# Fitting a nanobody to a diphosphohydrolase surface

The nanobody covered a largely helical surface of a dATP/dGTP diphosphohydrolase N-terminal domain-containing protein, where polar and hydrophobic side chains lay close to the C-terminal tail. All structures and outcomes here were computed, and none was measured in an assay.

Target sequence: MSTKTTDILDRIKNERDRQNSLHGSEMDSKNSPGDWVSMVGHYLMKDVRRNGVYPSKENYEDSLIKAAAVIVAALEHTEIMENRKELI

Starting nanobody: QVQLAESGGGLVQAGGSLRLSCAASGRTYFFGEGGWFRQAPGKERDFVAGISGFGSRTYYADSVKGRFTITRDNYKNTLYLQMDSLKPEDTAVYYCKGRLFSIEEFVREEVWGQGTLVTVSS

The two are predicted to dock like this:
Amino acid sequence: MSTKTTDILDRIKNERDRQNSLHGSEMDSKNSPGDWVSMVGHYLMKDVRRNGVYPSKENYEDSLIKAAAVIVAALEHTEIMENRKELI
Amino acid sequence: QVQLAESGGGLVQAGGSLRLSCAASGRTYFFGEGGWFRQAPGKERDFVAGISGFGSRTYYADSVKGRFTITRDNYKNTLYLQMDSLKPEDTAVYYCKGRLFSIEEFVREEVWGQGTLVTVSS
């Protein structure tokens, strides 16, 4: 595994650790697959969707790392699936 | 504290159209799943339409299929309900409901709007 790839994986791990330290991290066990997808998609699309504003390198990288960390969180919870009712 | 604000209600003649909007306050919150409900005088609040995160799936009560269209604009963080071919029985207070996420706090909230009145005259 390349040094660049290892560094990227470490950044994702650090962000996942940060997420676990937040007061809202307990909701992870209660999220539906739709909730996880909504969070990932938000990070991936927020800067691209803003009125033609080109993201800074820092904002773009931050969004990608956060999306990857949420994907890690989602994968950690695939065995604990709640039948969460959508708004229907 | 996140809030939802509906707009676009009013008085319209039967056969007419209205477009309802539901905007989330606070730039740190974004819509996941969302939907519209309605409550006619003396009746319970009923489901009208729902939309998944990113809009890949939409759902409609049988009474509005083919006439109403739910959409979302993730850029504006807004849900819409386009109501066509309106009937007097569509008269109700329409409520927006959403699952809203804070990216800064890593939390999810379920929120109702205050409601907007739609009156359809014959």

Residues are numbered sequentially along each chain, not by an antibody scheme. Each trial altered the parent, meaning the best nanobody so far, and was judged against it.

## CDR3 and the target helices

Trial 1 put proline in place of Ile103, which lay against the target's His42 and Tyr43 and made a backbone hydrogen bond to the latter. The substitution was predicted to be advantageous and was kept. Proline preserved those contacts, so they did not explain the gain, although the binder's Phe106 now reached target Trp36.

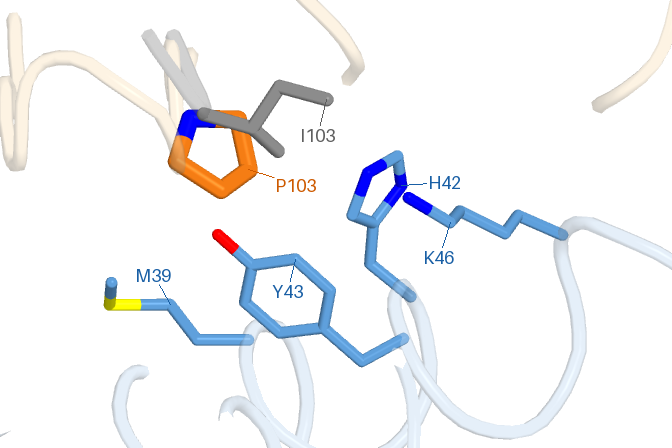
Proline (orange) in place of Ile103 (gray), with target Met39, His42, Tyr43 and Lys46 in blue. Only one of the repeated predictions is pictured each time, with dashes for its possible hydrogen bonds; a bond that most other predictions lack is treated as absent in the text.

Trial 2 combined leucine in place of Gly35, which grazed target Leu87, with arginine in place of Phe106, which rested on target Gln19, Trp36 and Met39. The pair was predicted to be severely damaging. No reliable pose emerged, possibly because a charge suited that largely hydrophobic patch poorly.

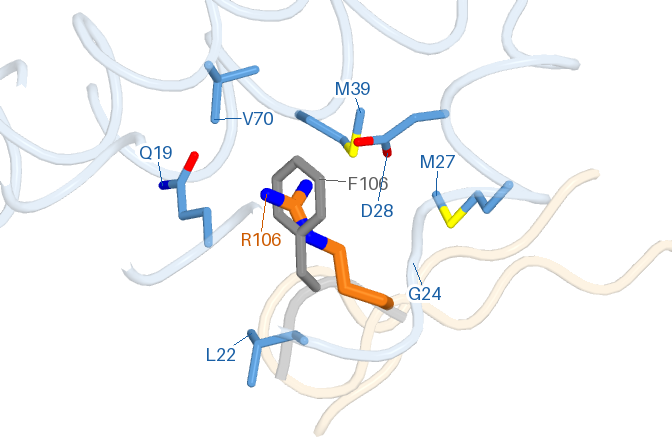
Arginine in place of Phe106, near target Gln19, Leu22, Met39 and Val70.

In trial 3, asparagine stood in place of Pro103, the neighbor of target His42 and Tyr43. It was predicted to be tolerated, with no real change, and proline stayed. Asparagine touched both residues and hydrogen-bonded to the backbone of target Met39, suggesting that proline's ring was not essential.

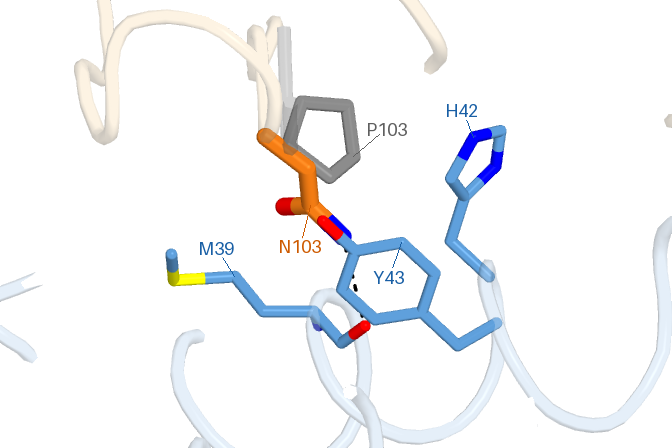
Asparagine in place of Pro103, beside target Met39, His42 and Tyr43.

## Around the target's Asp35 and Ser38

Trial 4 introduced serine in place of Phe30 and threonine in place of Phe54. Both rings had touched the target's Ser38, the first also meeting its His42 and the second its Gly41 and Met45. The predicted effect was severely damaging. The complex could not be modelled confidently, perhaps because too much aromatic packing went at once.

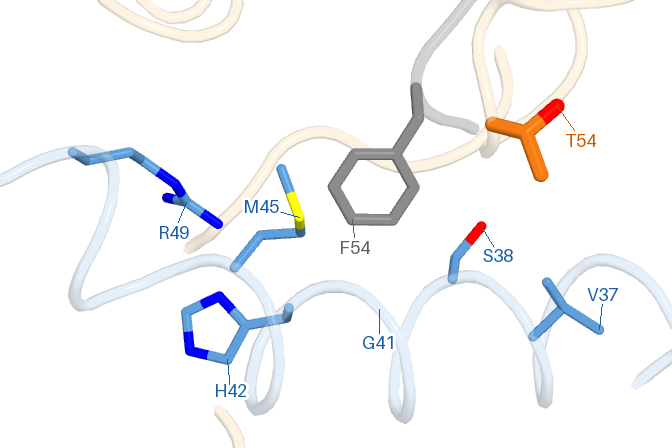
Threonine in place of Phe54, overlaid on the parent's pose near target Ser38, Gly41 and Met45.

Trial 5 put methionine in place of Gly35, aspartate in place of Arg99 and tyrosine in place of Arg108. The glycine had brushed target Leu87, and both arginines had formed salt bridges with target Asp35. This set was predicted to be severely damaging and gave no dependable pose. Removing both bridges while adding an acid near that carboxylate was a plausible cause.

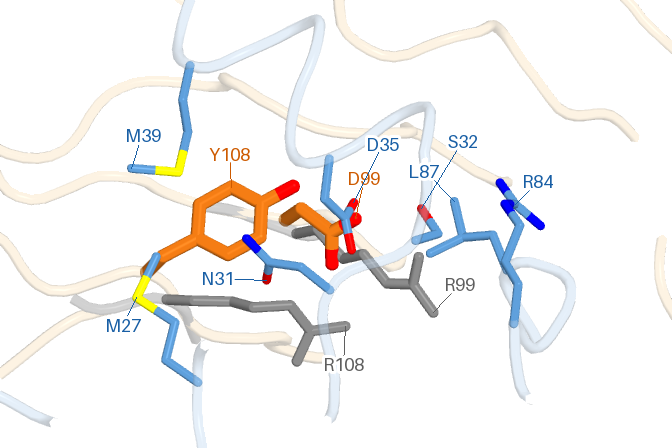
Tyrosine in place of Arg108 and aspartate in place of Arg99, overlaid on the parent's pose near target Asn31 and Asp35.

Trial 6 paired aspartate in place of Glu33 with methionine in place of Arg108. The glutamate had bridged to the target's Arg84, touched its Leu87 and sat near its like-charged Asp35; the arginine had bonded to target Lys30, Asn31 and Asp35. Predicted to be strongly advantageous, this design became the parent.

The pose shifted. Asp33 hydrogen-bonded to target Ser32 and, through the backbone, to target Asp35, although the like charges remained close. Met108 lay against target Asn31, Asp35 and Met39, while the binder's Arg99 gained a hydrogen bond to that Asn31. The shorter acid and flexible, uncharged methionine may have allowed a closer fit, but their contributions could not be separated.

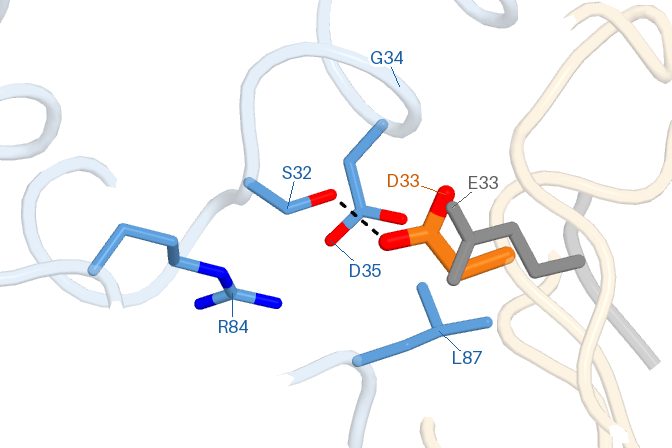
Aspartate in place of Glu33, with target Ser32, Asp35, Arg84 and Leu87.

## The rim and the hydrophobic patch

Trial 7 brought serine in place of both Tyr29 and Arg57, neither in steady contact, and arginine in place of Glu105, whose backbone bonded to that of target Gly24. The set was predicted to be tolerated without benefit, so the parent stood. Ser29 skimmed target His42 and Arg49, and Arg105 kept the backbone bond, which presumably depended little on charge.

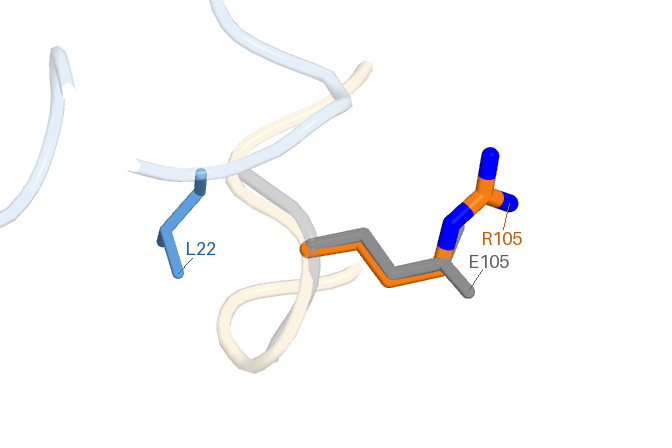
Arginine in place of Glu105, beside target Leu22.

Trial 8 tested only asparagine in place of Phe106, by then surrounded by target Gln19, Leu22, Trp36, Met39 and Val70. It was predicted to be damaging. Asparagine reached just Gln19, suggesting that this patch needed a large hydrophobic side chain.

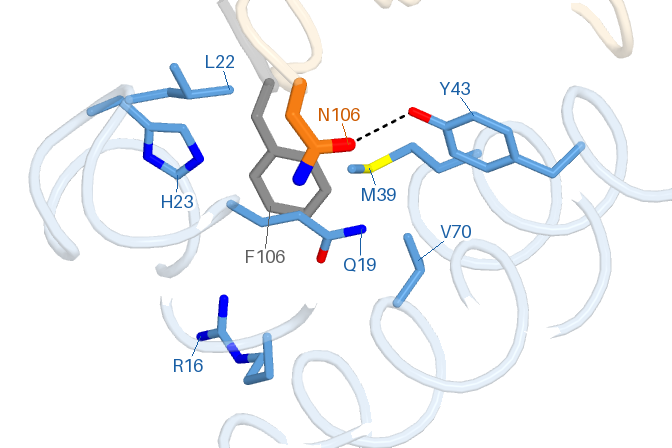
Asparagine in place of Phe106, with target Gln19, Leu22, Met39 and Val70.

## Around the target's His42

Trial 9 put serine in place of Phe30, asparagine in place of Gly50 and leucine in place of Pro103. On the target, the ring had covered Ser38, His42 and Met45, the glycine had grazed Leu87, and the proline had met His42. Together the substitutions were predicted to be severely damaging. Ser30 hydrogen-bonded to target His42, Asn50 reached target Ile88, and Leu103 touched target His42 and Tyr43, none of which explained the loss.

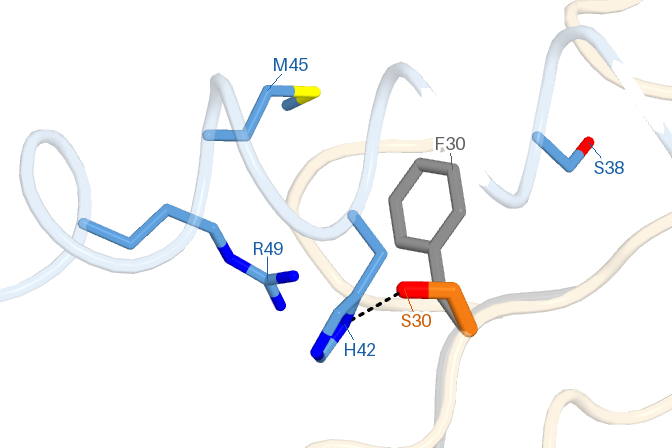
Serine in place of Phe30, near target Ser38, His42 and Met45.

Trial 10 used aspartate in place of Gly32, tyrosine in place of Gly34 and methionine in place of Phe101. The glycines had made only glancing contacts, whereas the ring sat on target Met39, His42 and Tyr43. The predicted outcome was severely damaging. Methionine kept the ring's partners, but the binder's Phe30 lost target Ser38 and its Asp33 lost the bond to target Ser32. Replacing the flexible glycines may have distorted CDR1.

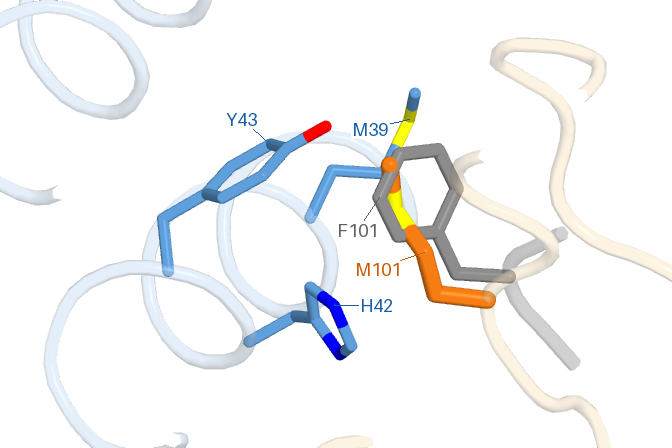
Methionine in place of Phe101, against target Met39, His42 and Tyr43.

Trial 11 set leucine in place of Gly50, at the edge of target Leu87, and histidine in place of Glu105, the backbone partner of target Gly24. The pair was predicted to be tolerated, making little difference, and was not kept. Leu50 found no steady partner and His105 leaned on target His23, consistent with permissive rim positions.

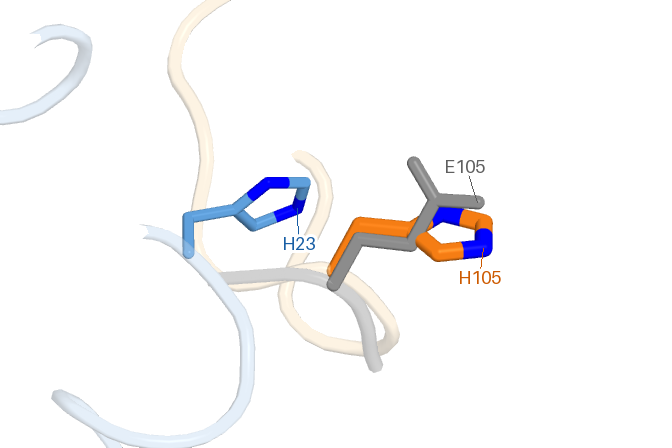
Histidine in place of Glu105, beside target His23.

Trial 12 put phenylalanine in place of Tyr59, which touched target Leu87, and tryptophan in place of Phe101, over target Met39, His42 and Tyr43. This was predicted to be damaging. Tryptophan retained those neighbors, but Phe59 lost steady contact and the binder's Phe30 left target Ser38. Either the missing hydroxyl or the bulkier ring could have been responsible.

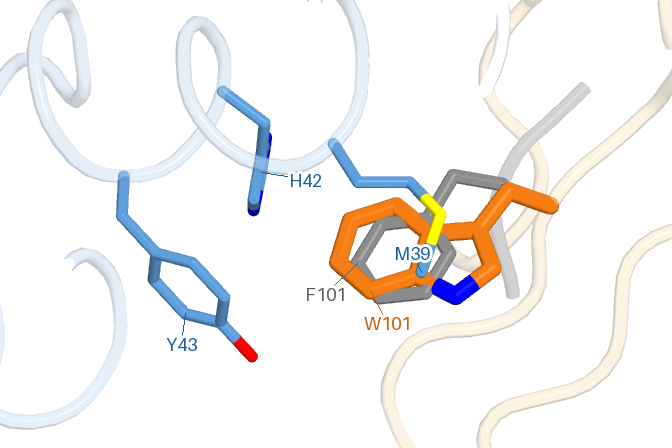
Tryptophan in place of Phe101, with target Met39, His42 and Tyr43.

Trial 13 combined serine in place of Phe30, methionine in place of Gly34 and aspartate in place of Glu110. The ring had covered target Ser38, His42 and Met45, the glycine had skimmed target Leu87, and the glutamate had no steady partner. The set was predicted to be advantageous and was carried forward.

Ser30 hydrogen-bonded to target His42, and the backbone of the binder's Phe31 to target Ser38. Met34 only brushed target Ile88, and Asp110 stayed out of steady contact. The new bonds may have helped, but they had also formed in trial 9, so the accompanying substitutions evidently mattered.

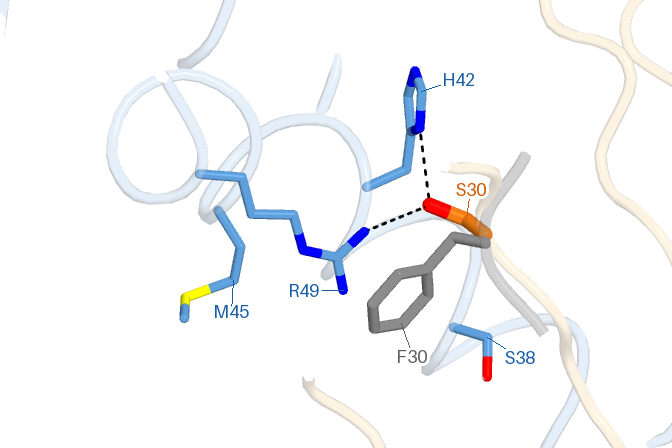
Serine in place of Phe30, with target Ser38, His42, Met45 and Arg49.

## The polar patch and the target's tail

Trial 14 introduced alanine in place of Tyr59, methionine in place of Arg99 and aspartate in place of Phe101. Their target partners had been, respectively, Leu87; Asn31 and Asp35; and Met39, His42 and Tyr43. The combination was predicted to be severely damaging. No trustworthy pose remained, probably because a salt bridge and aromatic packing vanished together.

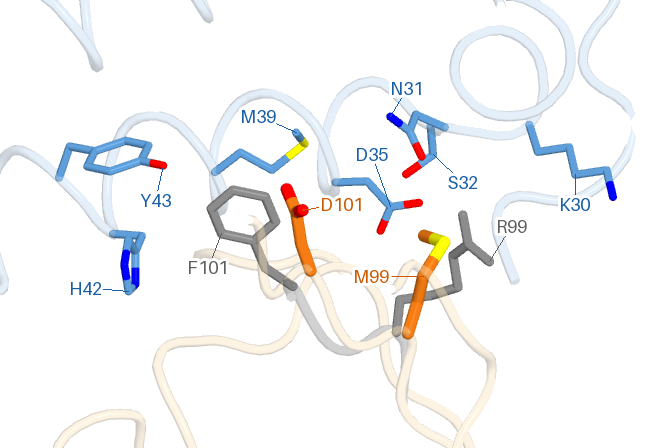
Methionine in place of Arg99 and aspartate in place of Phe101, overlaid on the parent's pose near target Asn31, Asp35, Met39 and His42.

Trial 15 put leucine in place of both Asp33, which bonded to target Ser32 and Asp35, and Glu105, which now grazed target Leu22 and His23. The predicted effect was damaging. Leu33 met the target's tail, from Glu86 to Ile88, and Leu105 made a backbone bond with target Gly24, while the binder's Ser30 lost target His42. The added packing apparently did not repay the lost hydrogen bonds.

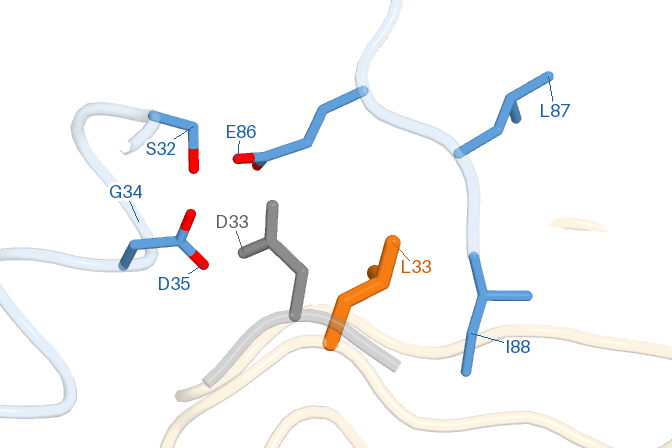
Leucine in place of Asp33, near target Ser32, Asp35, Leu87 and Ile88.

Trial 16 joined leucine in place of Asp33 with tyrosine in place of Met34 and leucine in place of Tyr59. The aspartate had bonded to target Ser32 and Asp35, the methionine had brushed target Ile88, and the tyrosine had rested on target Leu87. These substitutions were predicted to be damaging. Leu33 touched target Gly34, Tyr34 still only grazed the tail, and Leu59 lost steady contact. The binder's Ser30 again left target His42, hinting that Asp33 helped position CDR1.

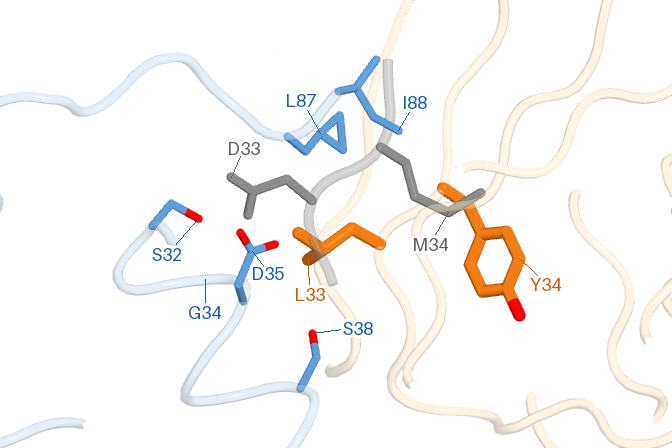
Leucine in place of Asp33 and tyrosine in place of Met34, with target Ser32, Gly34, Asp35 and Ile88.

Trial 17 tested aspartate in place of Gly53 and arginine in place of both Tyr59 and Met108. On the target, the glycine had skimmed Gly34 and Ser38, the tyrosine had touched Leu87, and the methionine had covered Asn31, Asp35 and Met39. The result was predicted to be severely damaging. Arg59 and Arg108 formed salt bridges with target Glu86 and Asp28, respectively, yet the binder's Ser30 and Phe31 lost their hydrogen bonds. Asp53 made only slight contacts. The new charges may have pulled the loops out of register.

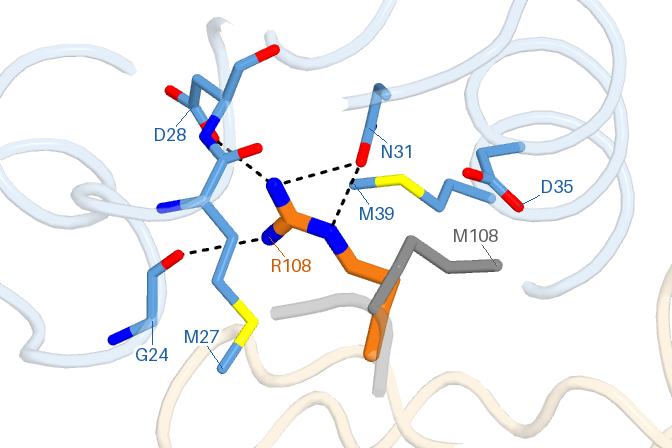
Arginine in place of Met108, near target Asp28, Asn31, Asp35 and Met39.

## The whole interface

The best design came from trial 13 and carried Ser30, Asp33, Met34, Pro103, Met108 and Asp110. Together these substitutions were predicted to be strongly advantageous over the start, with moderate confidence in the modelled interface.

Final nanobody: QVQLAESGGGLVQAGGSLRLSCAASGRTYSFGDMGWFRQAPGKERDFVAGISGFGSRTYYADSVKGRFTITRDNYKNTLYLQMDSLKPEDTAVYYCKGRLFSPEEFVMEDVWGQGTLVTVSS

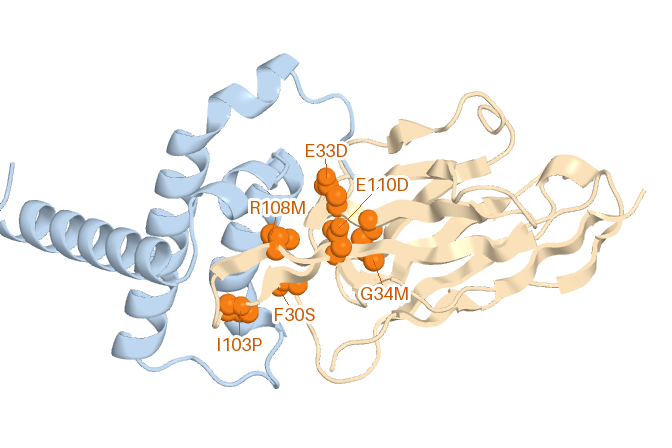
The final complex, with the target pale blue, the binder pale orange and the substituted side chains as orange spheres.

The predictions favored hydrophobic packing from CDR3: Phe106 in the patch around target Trp36 and Val70, Phe101 over target Met39, His42 and Tyr43, and proline or asparagine at binder position 103. Near target Asp35, they favored a salt bridge from Arg99, together with the short, hydrogen-bonding Asp33 and uncharged Met108. The binder's aromatic Phe54 and Tyr59 covered target Ser38 and Leu87, while its Ser30 suited target His42 only in some combinations.

They disfavored a small polar residue at binder position 106, along with combinations that put charges in place of the contacting rings, removed Arg99 or exchanged Asp33 for leucine. Binder positions 29, 57 and 105 appeared more forgiving. New salt bridges alone were a poor guide, and the better designs kept both the hydrophobic packing and the CDR1 hydrogen bonds.